# Side-chain choices in a minibinder against UPF0102 protein DE176_04490

The target was the UPF0102 protein DE176_04490, from Bacillota.

Target sequence: MLLGRYGEALAAEYLRKKGCRILAMNYRTRLGELDVIAADRRYVIFAEVKLRKNAAFAEAREFVTFAKRQKLAAAAEEWLQKNPQKLQPRFDVIEIYAPDGVDTIKPDIRHWENAFTLD

Starting minibinder sequence: PPQDVRDAIDIIKSLTLNRLKLEGIKPSSPEGRRIALTKYRDLAPNLGVKPENMPLLKEAFDEFLKELEEMN

Predicted complex (target, then binder):
Amino acid sequence: MLLGRYGEALAAEYLRKKGCRILAMNYRTRLGELDVIAADRRYVIFAEVKLRKNAAFAEAREFVTFAKRQKLAAAAEEWLQKNPQKLQPRFDVIEIYAPDGVDTIKPDIRHWENAFTLD
Amino acid sequence: PPQDVRDAIDIIKSLTLNRLKLEGIKPSSPEGRRIALTKYRDLAPNLGVKPENMPLLKEAFDEFLKELEEMN
């Protein structure tokens, strides 16, 4: 719980530095959860956050299974119905390497923009 | 304090102290205090603390500010 929220806070700060506004965090529905919802001038961004203590990395799109994508889609659709937007939806993955957990001084952040689509 | 508050303050403390260490800023300095206040403003609304528990988070944060003043 604490480490997951820590990762989401890091991702939110990262997105703010890139010029995004943070619209919501930990948005939960009956069918799924959205870790971070952000926006810039062109996109509303639904970011999945993956925090790791090990150095070994896998490709971000392998971290989001078909079943997970369906849950993310359902949650995003509900949020968009409640929060009408003209911006293009985009699904991102933010992977964070934090070997010392919350005590990590300089976590390594990898951001995979448009990591998957719902087509 | 409730678990939602304990988790939230731990995150605010960690991110604040890590930033200060990374940038070489003395925690007891005015800049250290400013960074802590900025982290609280930016993070507190989004750390999953129930609205009824927000005063407790503020209380915990005020205690953290006192701790910062005592650090080297």

Every structure and binding effect described here was computed rather than measured.

## Helix 1 and the target's N-terminal residues

The first mutant swapped in I11V, and the binder was predicted to bind much like the parent sequence, here the starting design. Ile11, on the binder's first helix, lay against target Leu2, Arg5 and Tyr6. Valine, one carbon smaller but still branched and nonpolar, kept Arg5 and Tyr6 while giving up Leu2. That contact seemed dispensable, but with nothing gained, isoleucine stayed.

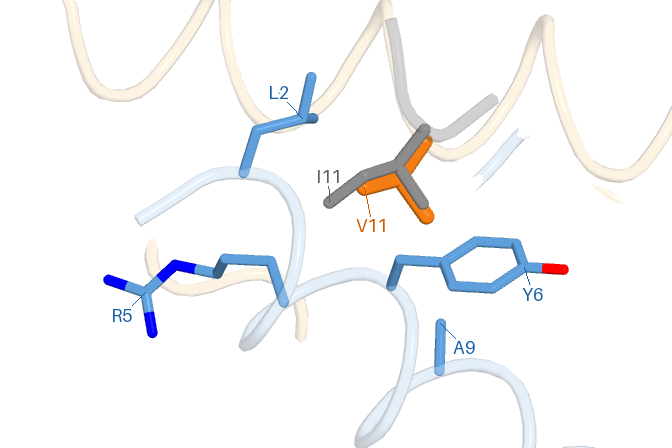
I11V beside target Leu2, Arg5 and Tyr6, with the old side chain in gray, the new one in orange and target residues in blue. Dashes in these pictures mark polar contacts in a single prediction; the text goes by what most predictions agree on, which may be fewer bonds.

With I11M, the binder's predicted hold on the target loosened. The mutant could not be placed with confidence, so I cannot say what became of the contacts with target Leu2, Arg5 and Tyr6. Methionine is nonpolar too, but longer and more flexible, which suggested that shape mattered here as well as hydrophobicity.

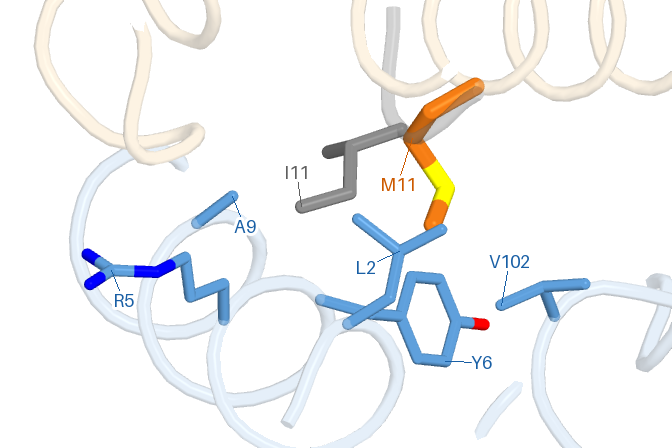
I11M among target Leu2, Arg5, Tyr6, Ala9 and Val102.

## Both binder helices along the target helix

The L43H mutant, modelled in complex with the target, appeared to be a far stronger binder. Leu43, on the binder's second helix, had rested against target Ala9 and Glu13. Histidine kept both contacts and added a hydrogen bond to Glu13, although binder Lys39 lost its close packing with that glutamate. The likely benefit was a polar partner for a carboxylate that leucine could only lean on. This mutant became the parent sequence.

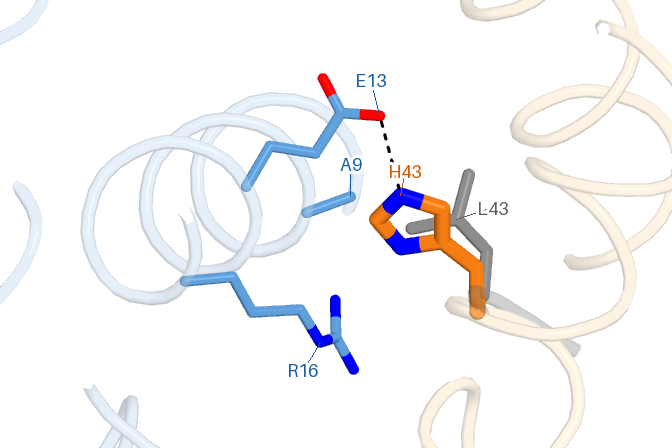
L43H with target Ala9, Glu13 and Arg16.

Swapping in I11K left a much weaker predicted binder, with no reliable bound arrangement. Binder Ile11 had offered a nonpolar surface to target Leu2, Arg5 and Tyr6. Lysine would bring a positive charge into that patch, close to the arginine, and would probably be costly to strip of water.

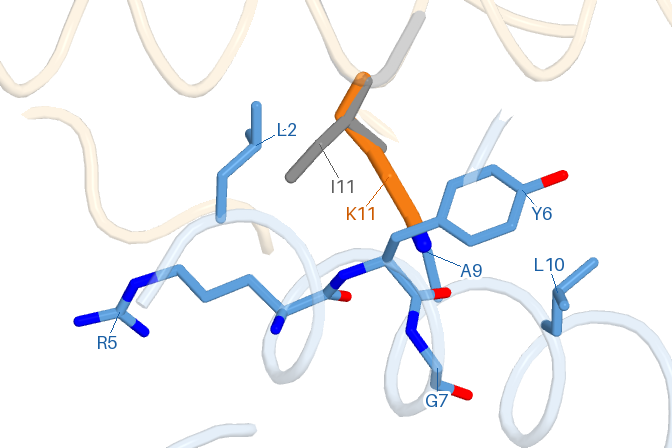
I11K laid onto the parent's pose, near target Leu2, Arg5, Tyr6 and Leu10.

With H43D, the computed grip slackened greatly. Aspartate lost the histidine's contacts with target Ala9 and Glu13, hydrogen bond included, and formed a salt bridge with target Arg16 instead. Binder Asp42 also gained packing against Arg16. Neither appeared to make up for the loss, perhaps because the mutation also put a negative charge near Glu13.

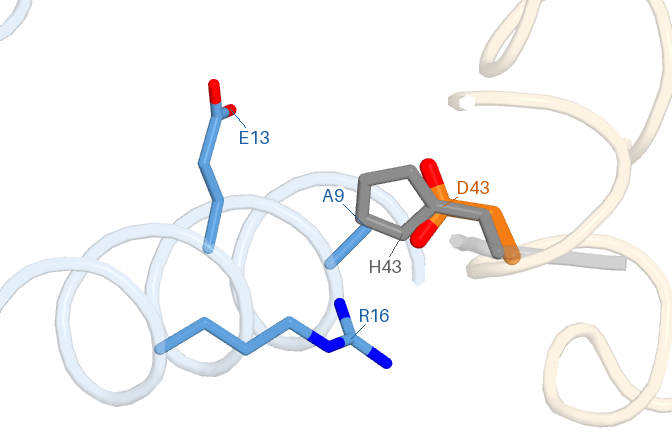
H43D alongside target Ala9, Glu13 and Arg16.

## The target loop and the Glu13 patch

Modelled on the target, the L22F mutant looked weaker than the parent sequence. Leu22, farther along binder helix 1, met Ile105 and Lys106 in a target loop, and phenylalanine met the same residues. The contacts therefore did not explain the drop, though a rigid ring may have fitted less comfortably.

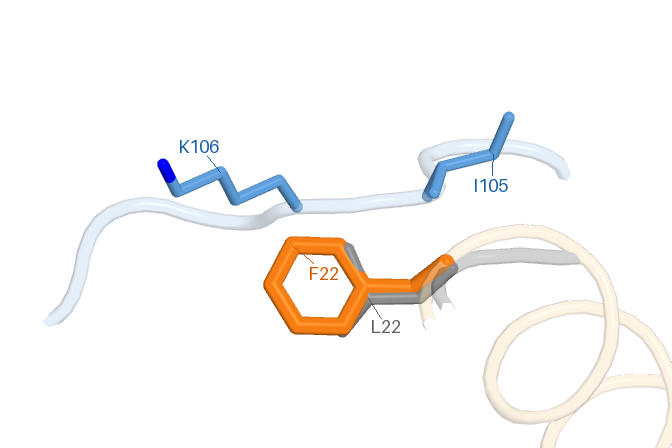
L22F next to target Ile105 and Lys106.

Putting in H43W made the binder far weaker in the prediction, and its position on the target became uncertain. Tryptophan, like histidine, has a ring NH that can donate a hydrogen bond. Its much larger ring, however, presumably could not sit against target Ala9 while presenting that donor to Glu13.

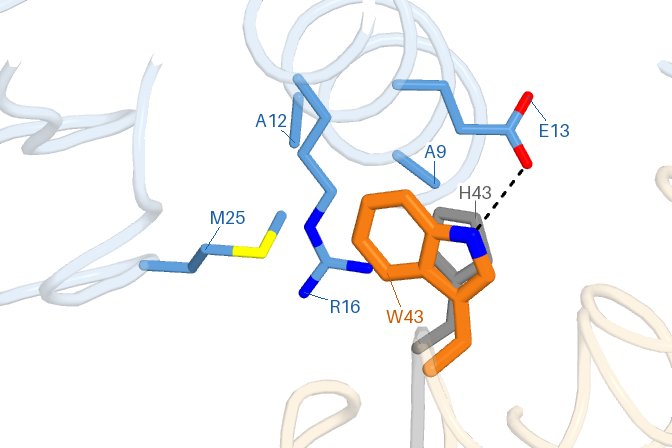
H43W amid target Ala9, Ala12, Glu13, Arg16 and Met25.

## Helix 1 between the target helix and loop

With N18P, the modelled hold loosened sharply. In the parent sequence, binder Asn18 hydrogen-bonded to target Tyr6 and to the backbone of Val102 and Thr104, while touching Ile105. Proline kept only the Ile105 contact. Besides lacking the side-chain amide, it has no backbone NH and may have distorted helix 1.

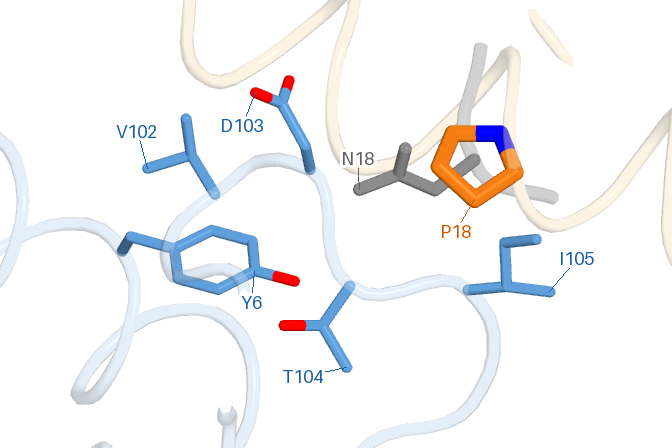
N18P with target Tyr6 and the loop from Val102 to Ile105.

The L15V mutant came out of the modelling as a much poorer binder. Binder Leu15 had reached both Tyr6 and Leu10 on the target helix, whereas valine reached only Tyr6, and binder Ile11 lost its own contact with that tyrosine. Leucine's length thus seemed to support the hydrophobic packing a helical turn away as well as its own.

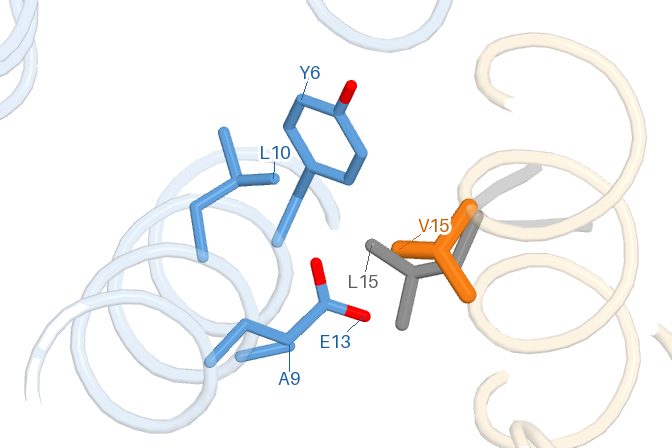
L15V facing target Tyr6, Ala9, Leu10 and Glu13.

Swapping in I11H gave a far weaker predicted binder and no trustworthy model of the complex. Histidine had suited binder position 43, where a carboxylate could accept its hydrogen bond. Among target Leu2, Arg5 and Tyr6, a flat polar ring was probably a poor substitute for isoleucine's branched hydrocarbon.

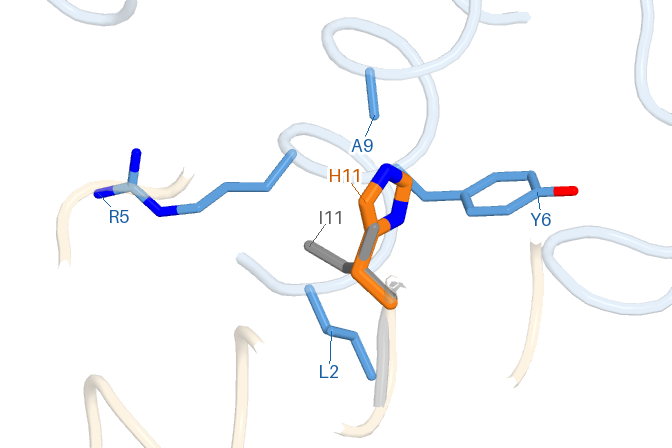
I11H superimposed on the parent's pose, with target Leu2, Arg5, Tyr6 and Ala9.

With N18I, predicted binding fell steeply. Isoleucine still touched target Ile105 but made none of the asparagine's hydrogen bonds to Tyr6, Val102 and Thr104. A helix accommodates isoleucine far more readily than proline, so the two mutants together pointed to the missing hydrogen bonds as their shared problem.

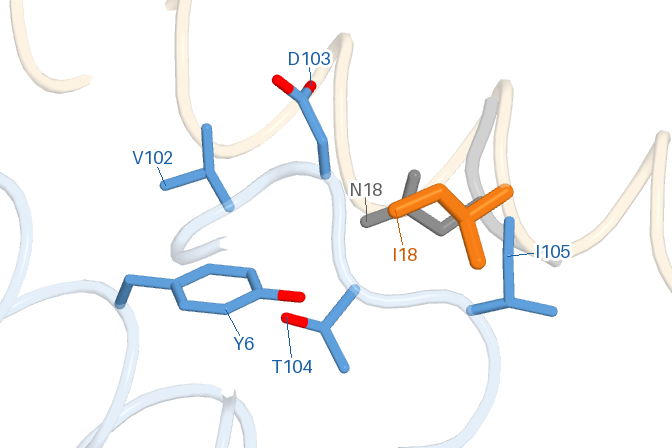
N18I near target Tyr6, Val102, Thr104 and Ile105.

## Around target Leu2 and Glu13

The D7E mutant, modelled with the target, seemed no different as a binder. Asp7, early in binder helix 1, only grazed target Leu2, and the longer glutamate settled against it more fully. That extra contact from a charged side chain brought no evident benefit, and the parent sequence kept aspartate.

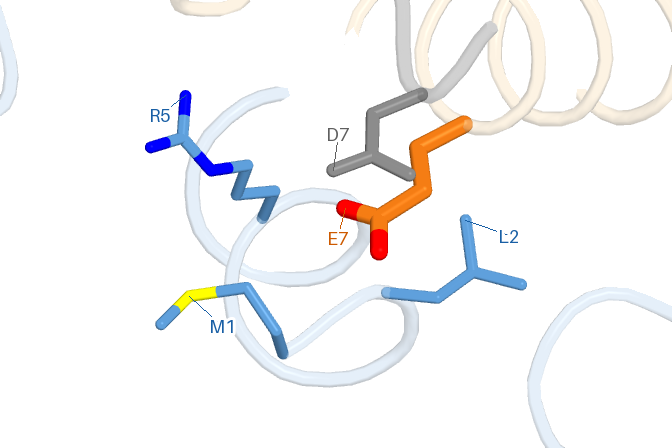
D7E beside target Met1, Leu2 and Arg5.

Introducing H43R left the binder much weaker by prediction, without a dependable placement on the target. Arginine might look a natural partner for target Glu13, but opposite charge was apparently not enough. Its long side chain may have overshot the space by Ala9 where histidine both packed and hydrogen-bonded.

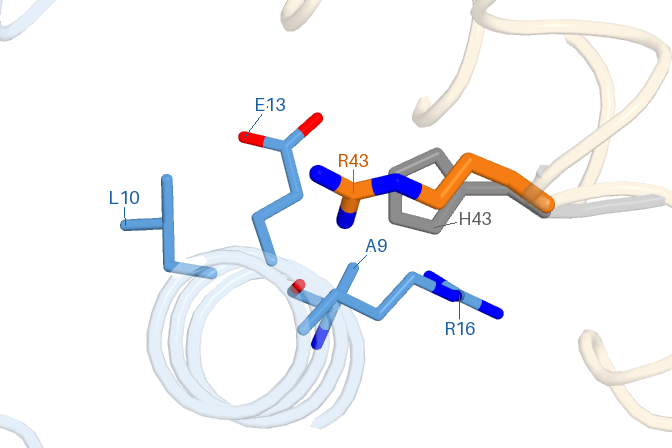
H43R laid onto the parent's pose, with target Ala9, Leu10, Glu13 and Arg16.

With I11E, the computed hold weakened drastically. Glutamate could in principle have paired with target Arg5, but no convincing complex emerged to show it. Since both charges had now fared badly at binder position 11, the likelier need was for nonpolar contact with target Tyr6 and its surroundings.

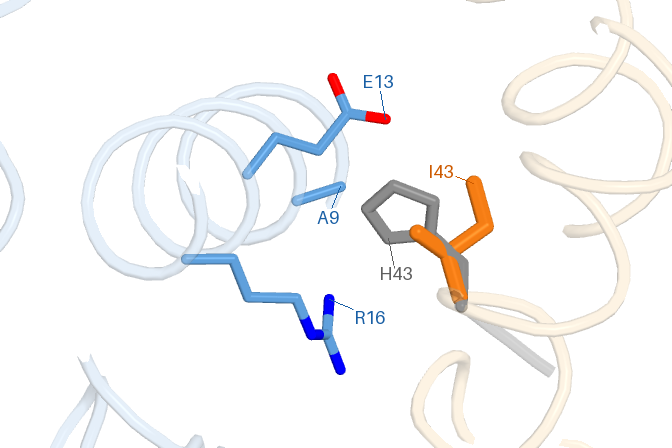
I11E overlaid on the parent's pose, among target Leu2, Arg5, Tyr6 and Ala9.

In the model, the H43I mutant appeared to bind far more weakly, and its bound geometry was unresolved. Isoleucine's side chain cannot reproduce histidine's hydrogen bond to target Glu13, and branching near the backbone may also have hindered packing against Ala9. Binder His43 remained in place.

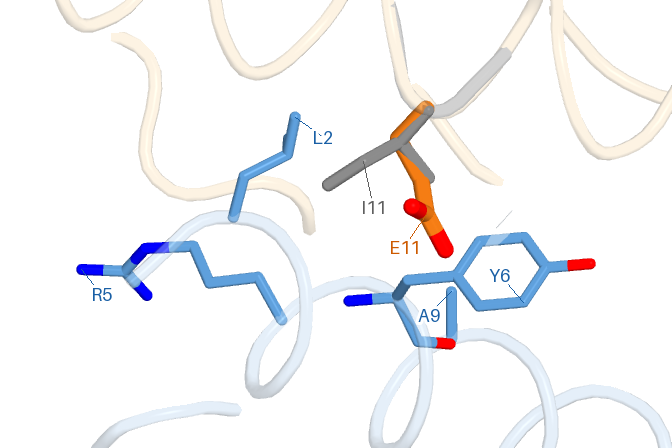
H43I by target Ala9, Glu13 and Arg16.

## Helix 2 and the loop that follows it

Swapping in N46Y produced a stronger predicted binder. Asn46, in the binder loop after helix 2, had touched only Met25 on a target strand. Tyrosine kept that contact and extended to target Ile22, its broad ring plausibly covering these nonpolar side chains better than a small amide could. N46Y was carried forward with L43H in the parent sequence.

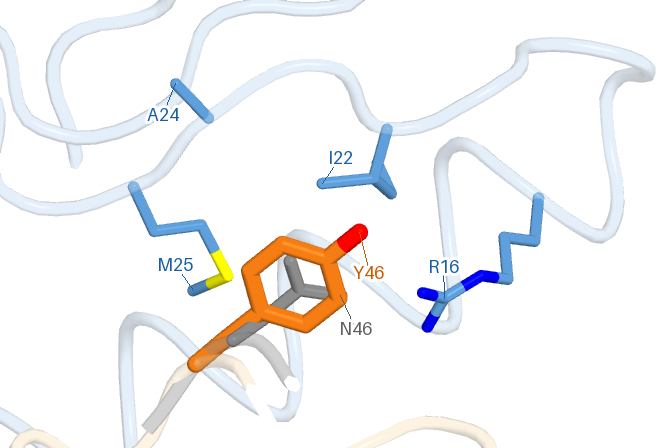
N46Y with target Arg16, Ile22, Ala24 and Met25.

With K39H, the predicted grip loosened. In this parent sequence, Lys39 on binder helix 2 lay against target Glu13 and formed a salt bridge with it. His39 made a hydrogen bond instead, while binder His43 lost its own bond to Glu13. The mutation seemed to cost twice, removing a charge pair and disturbing the neighbouring interaction, so lysine stayed.

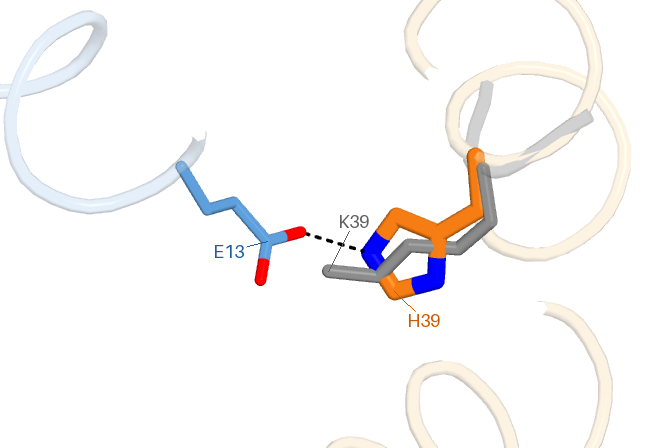
K39H and target Glu13.

## The flanks of the helix 1 contact

The L22R mutant, modelled in the complex, seemed to bind about as well as the parent sequence. Arginine preserved leucine's contacts with target Ile105 and Lys106 and added a hydrogen bond to the Ile105 backbone. Its flexible hydrocarbon stem probably stood in for leucine, while the cost of ordering it may have offset the new bond. Binder Leu22 was retained.

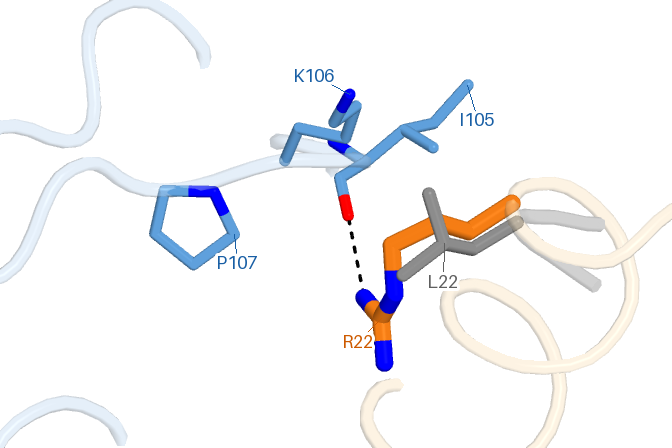
L22R alongside target Ile105, Lys106 and Pro107.

Swapping in D10I made the binder stronger in the prediction. Both aspartate and isoleucine at this helix 1 position touched target Leu2, but a hydrocarbon was presumably the better match for leucine. Elsewhere, binder Asp7 gained packing against Leu2 and binder Ser14 against target Val102, while the backbone of binder Leu47 lost its hydrogen bond to target Arg5. Some of the benefit may therefore have come from a small resettling of the interface. The mutation was kept.

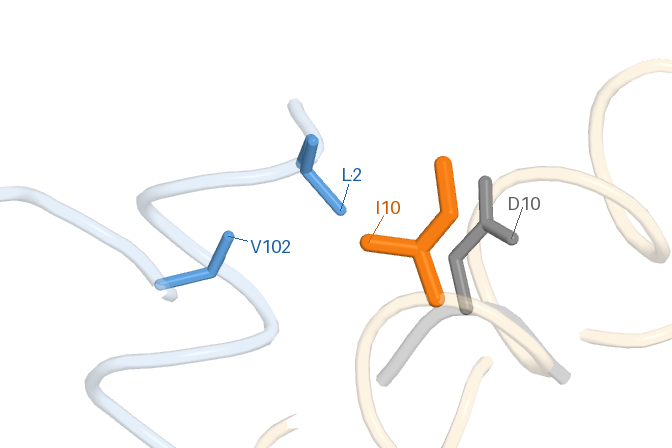
D10I with target Leu2 and Val102.

## The interface as a whole

The best design of the series combined D10I, L43H and N46Y. It was predicted to bind far better than the starting design, and its interface was modelled with confidence.

Final sequence: PPQDVRDAIIIIKSLTLNRLKLEGIKPSSPEGRRIALTKYRDHAPYLGVKPENMPLLKEAFDEFLKELEEMN

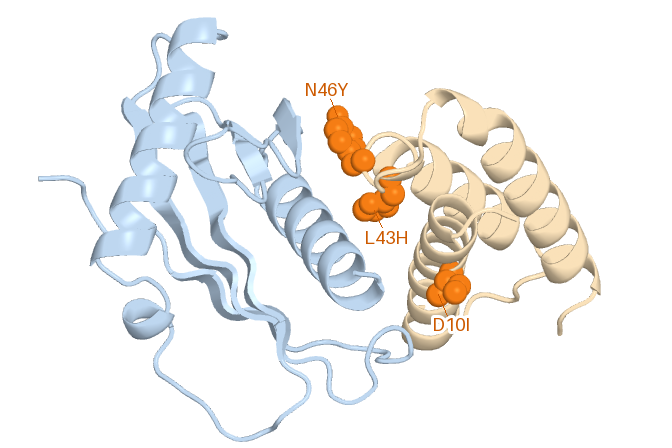
The whole final complex, with the target in pale blue, the binder in pale orange and the side chains changed by D10I, L43H and N46Y as orange spheres.

Along binder helix 1, the predictions favored nonpolar side chains of particular shapes: isoleucine at position 10 against target Leu2, isoleucine or valine at 11 against Arg5 and Tyr6, and leucine at 15 to span Tyr6 and Leu10. They disfavored methionine, histidine or a charge at 11, and shortening to valine at 15. Facing the target loop, they preferred asparagine at 18, whose amide could hydrogen-bond to the backbone of Val102 and Thr104 as proline and isoleucine could not. Position 22 was more tolerant, accepting leucine or arginine against target Ile105 and Lys106, though phenylalanine did less well.

On binder helix 2, the predictions favored lysine at 39 for a salt bridge to target Glu13, together with histidine at 43 to hydrogen-bond to the same glutamate while fitting against Ala9. Histidine at 39 did worse, and every alternative tried at 43, whether aliphatic, acidic, longer or bulkier, fell far short. In the adjoining binder loop, tyrosine was preferred to asparagine at 46, over target Ile22 and Met25. Overall, predicted binding was best when well-fitted hydrophobic groups covered the target's nonpolar patches and suitably sized polar partners met Glu13 and the loop backbone.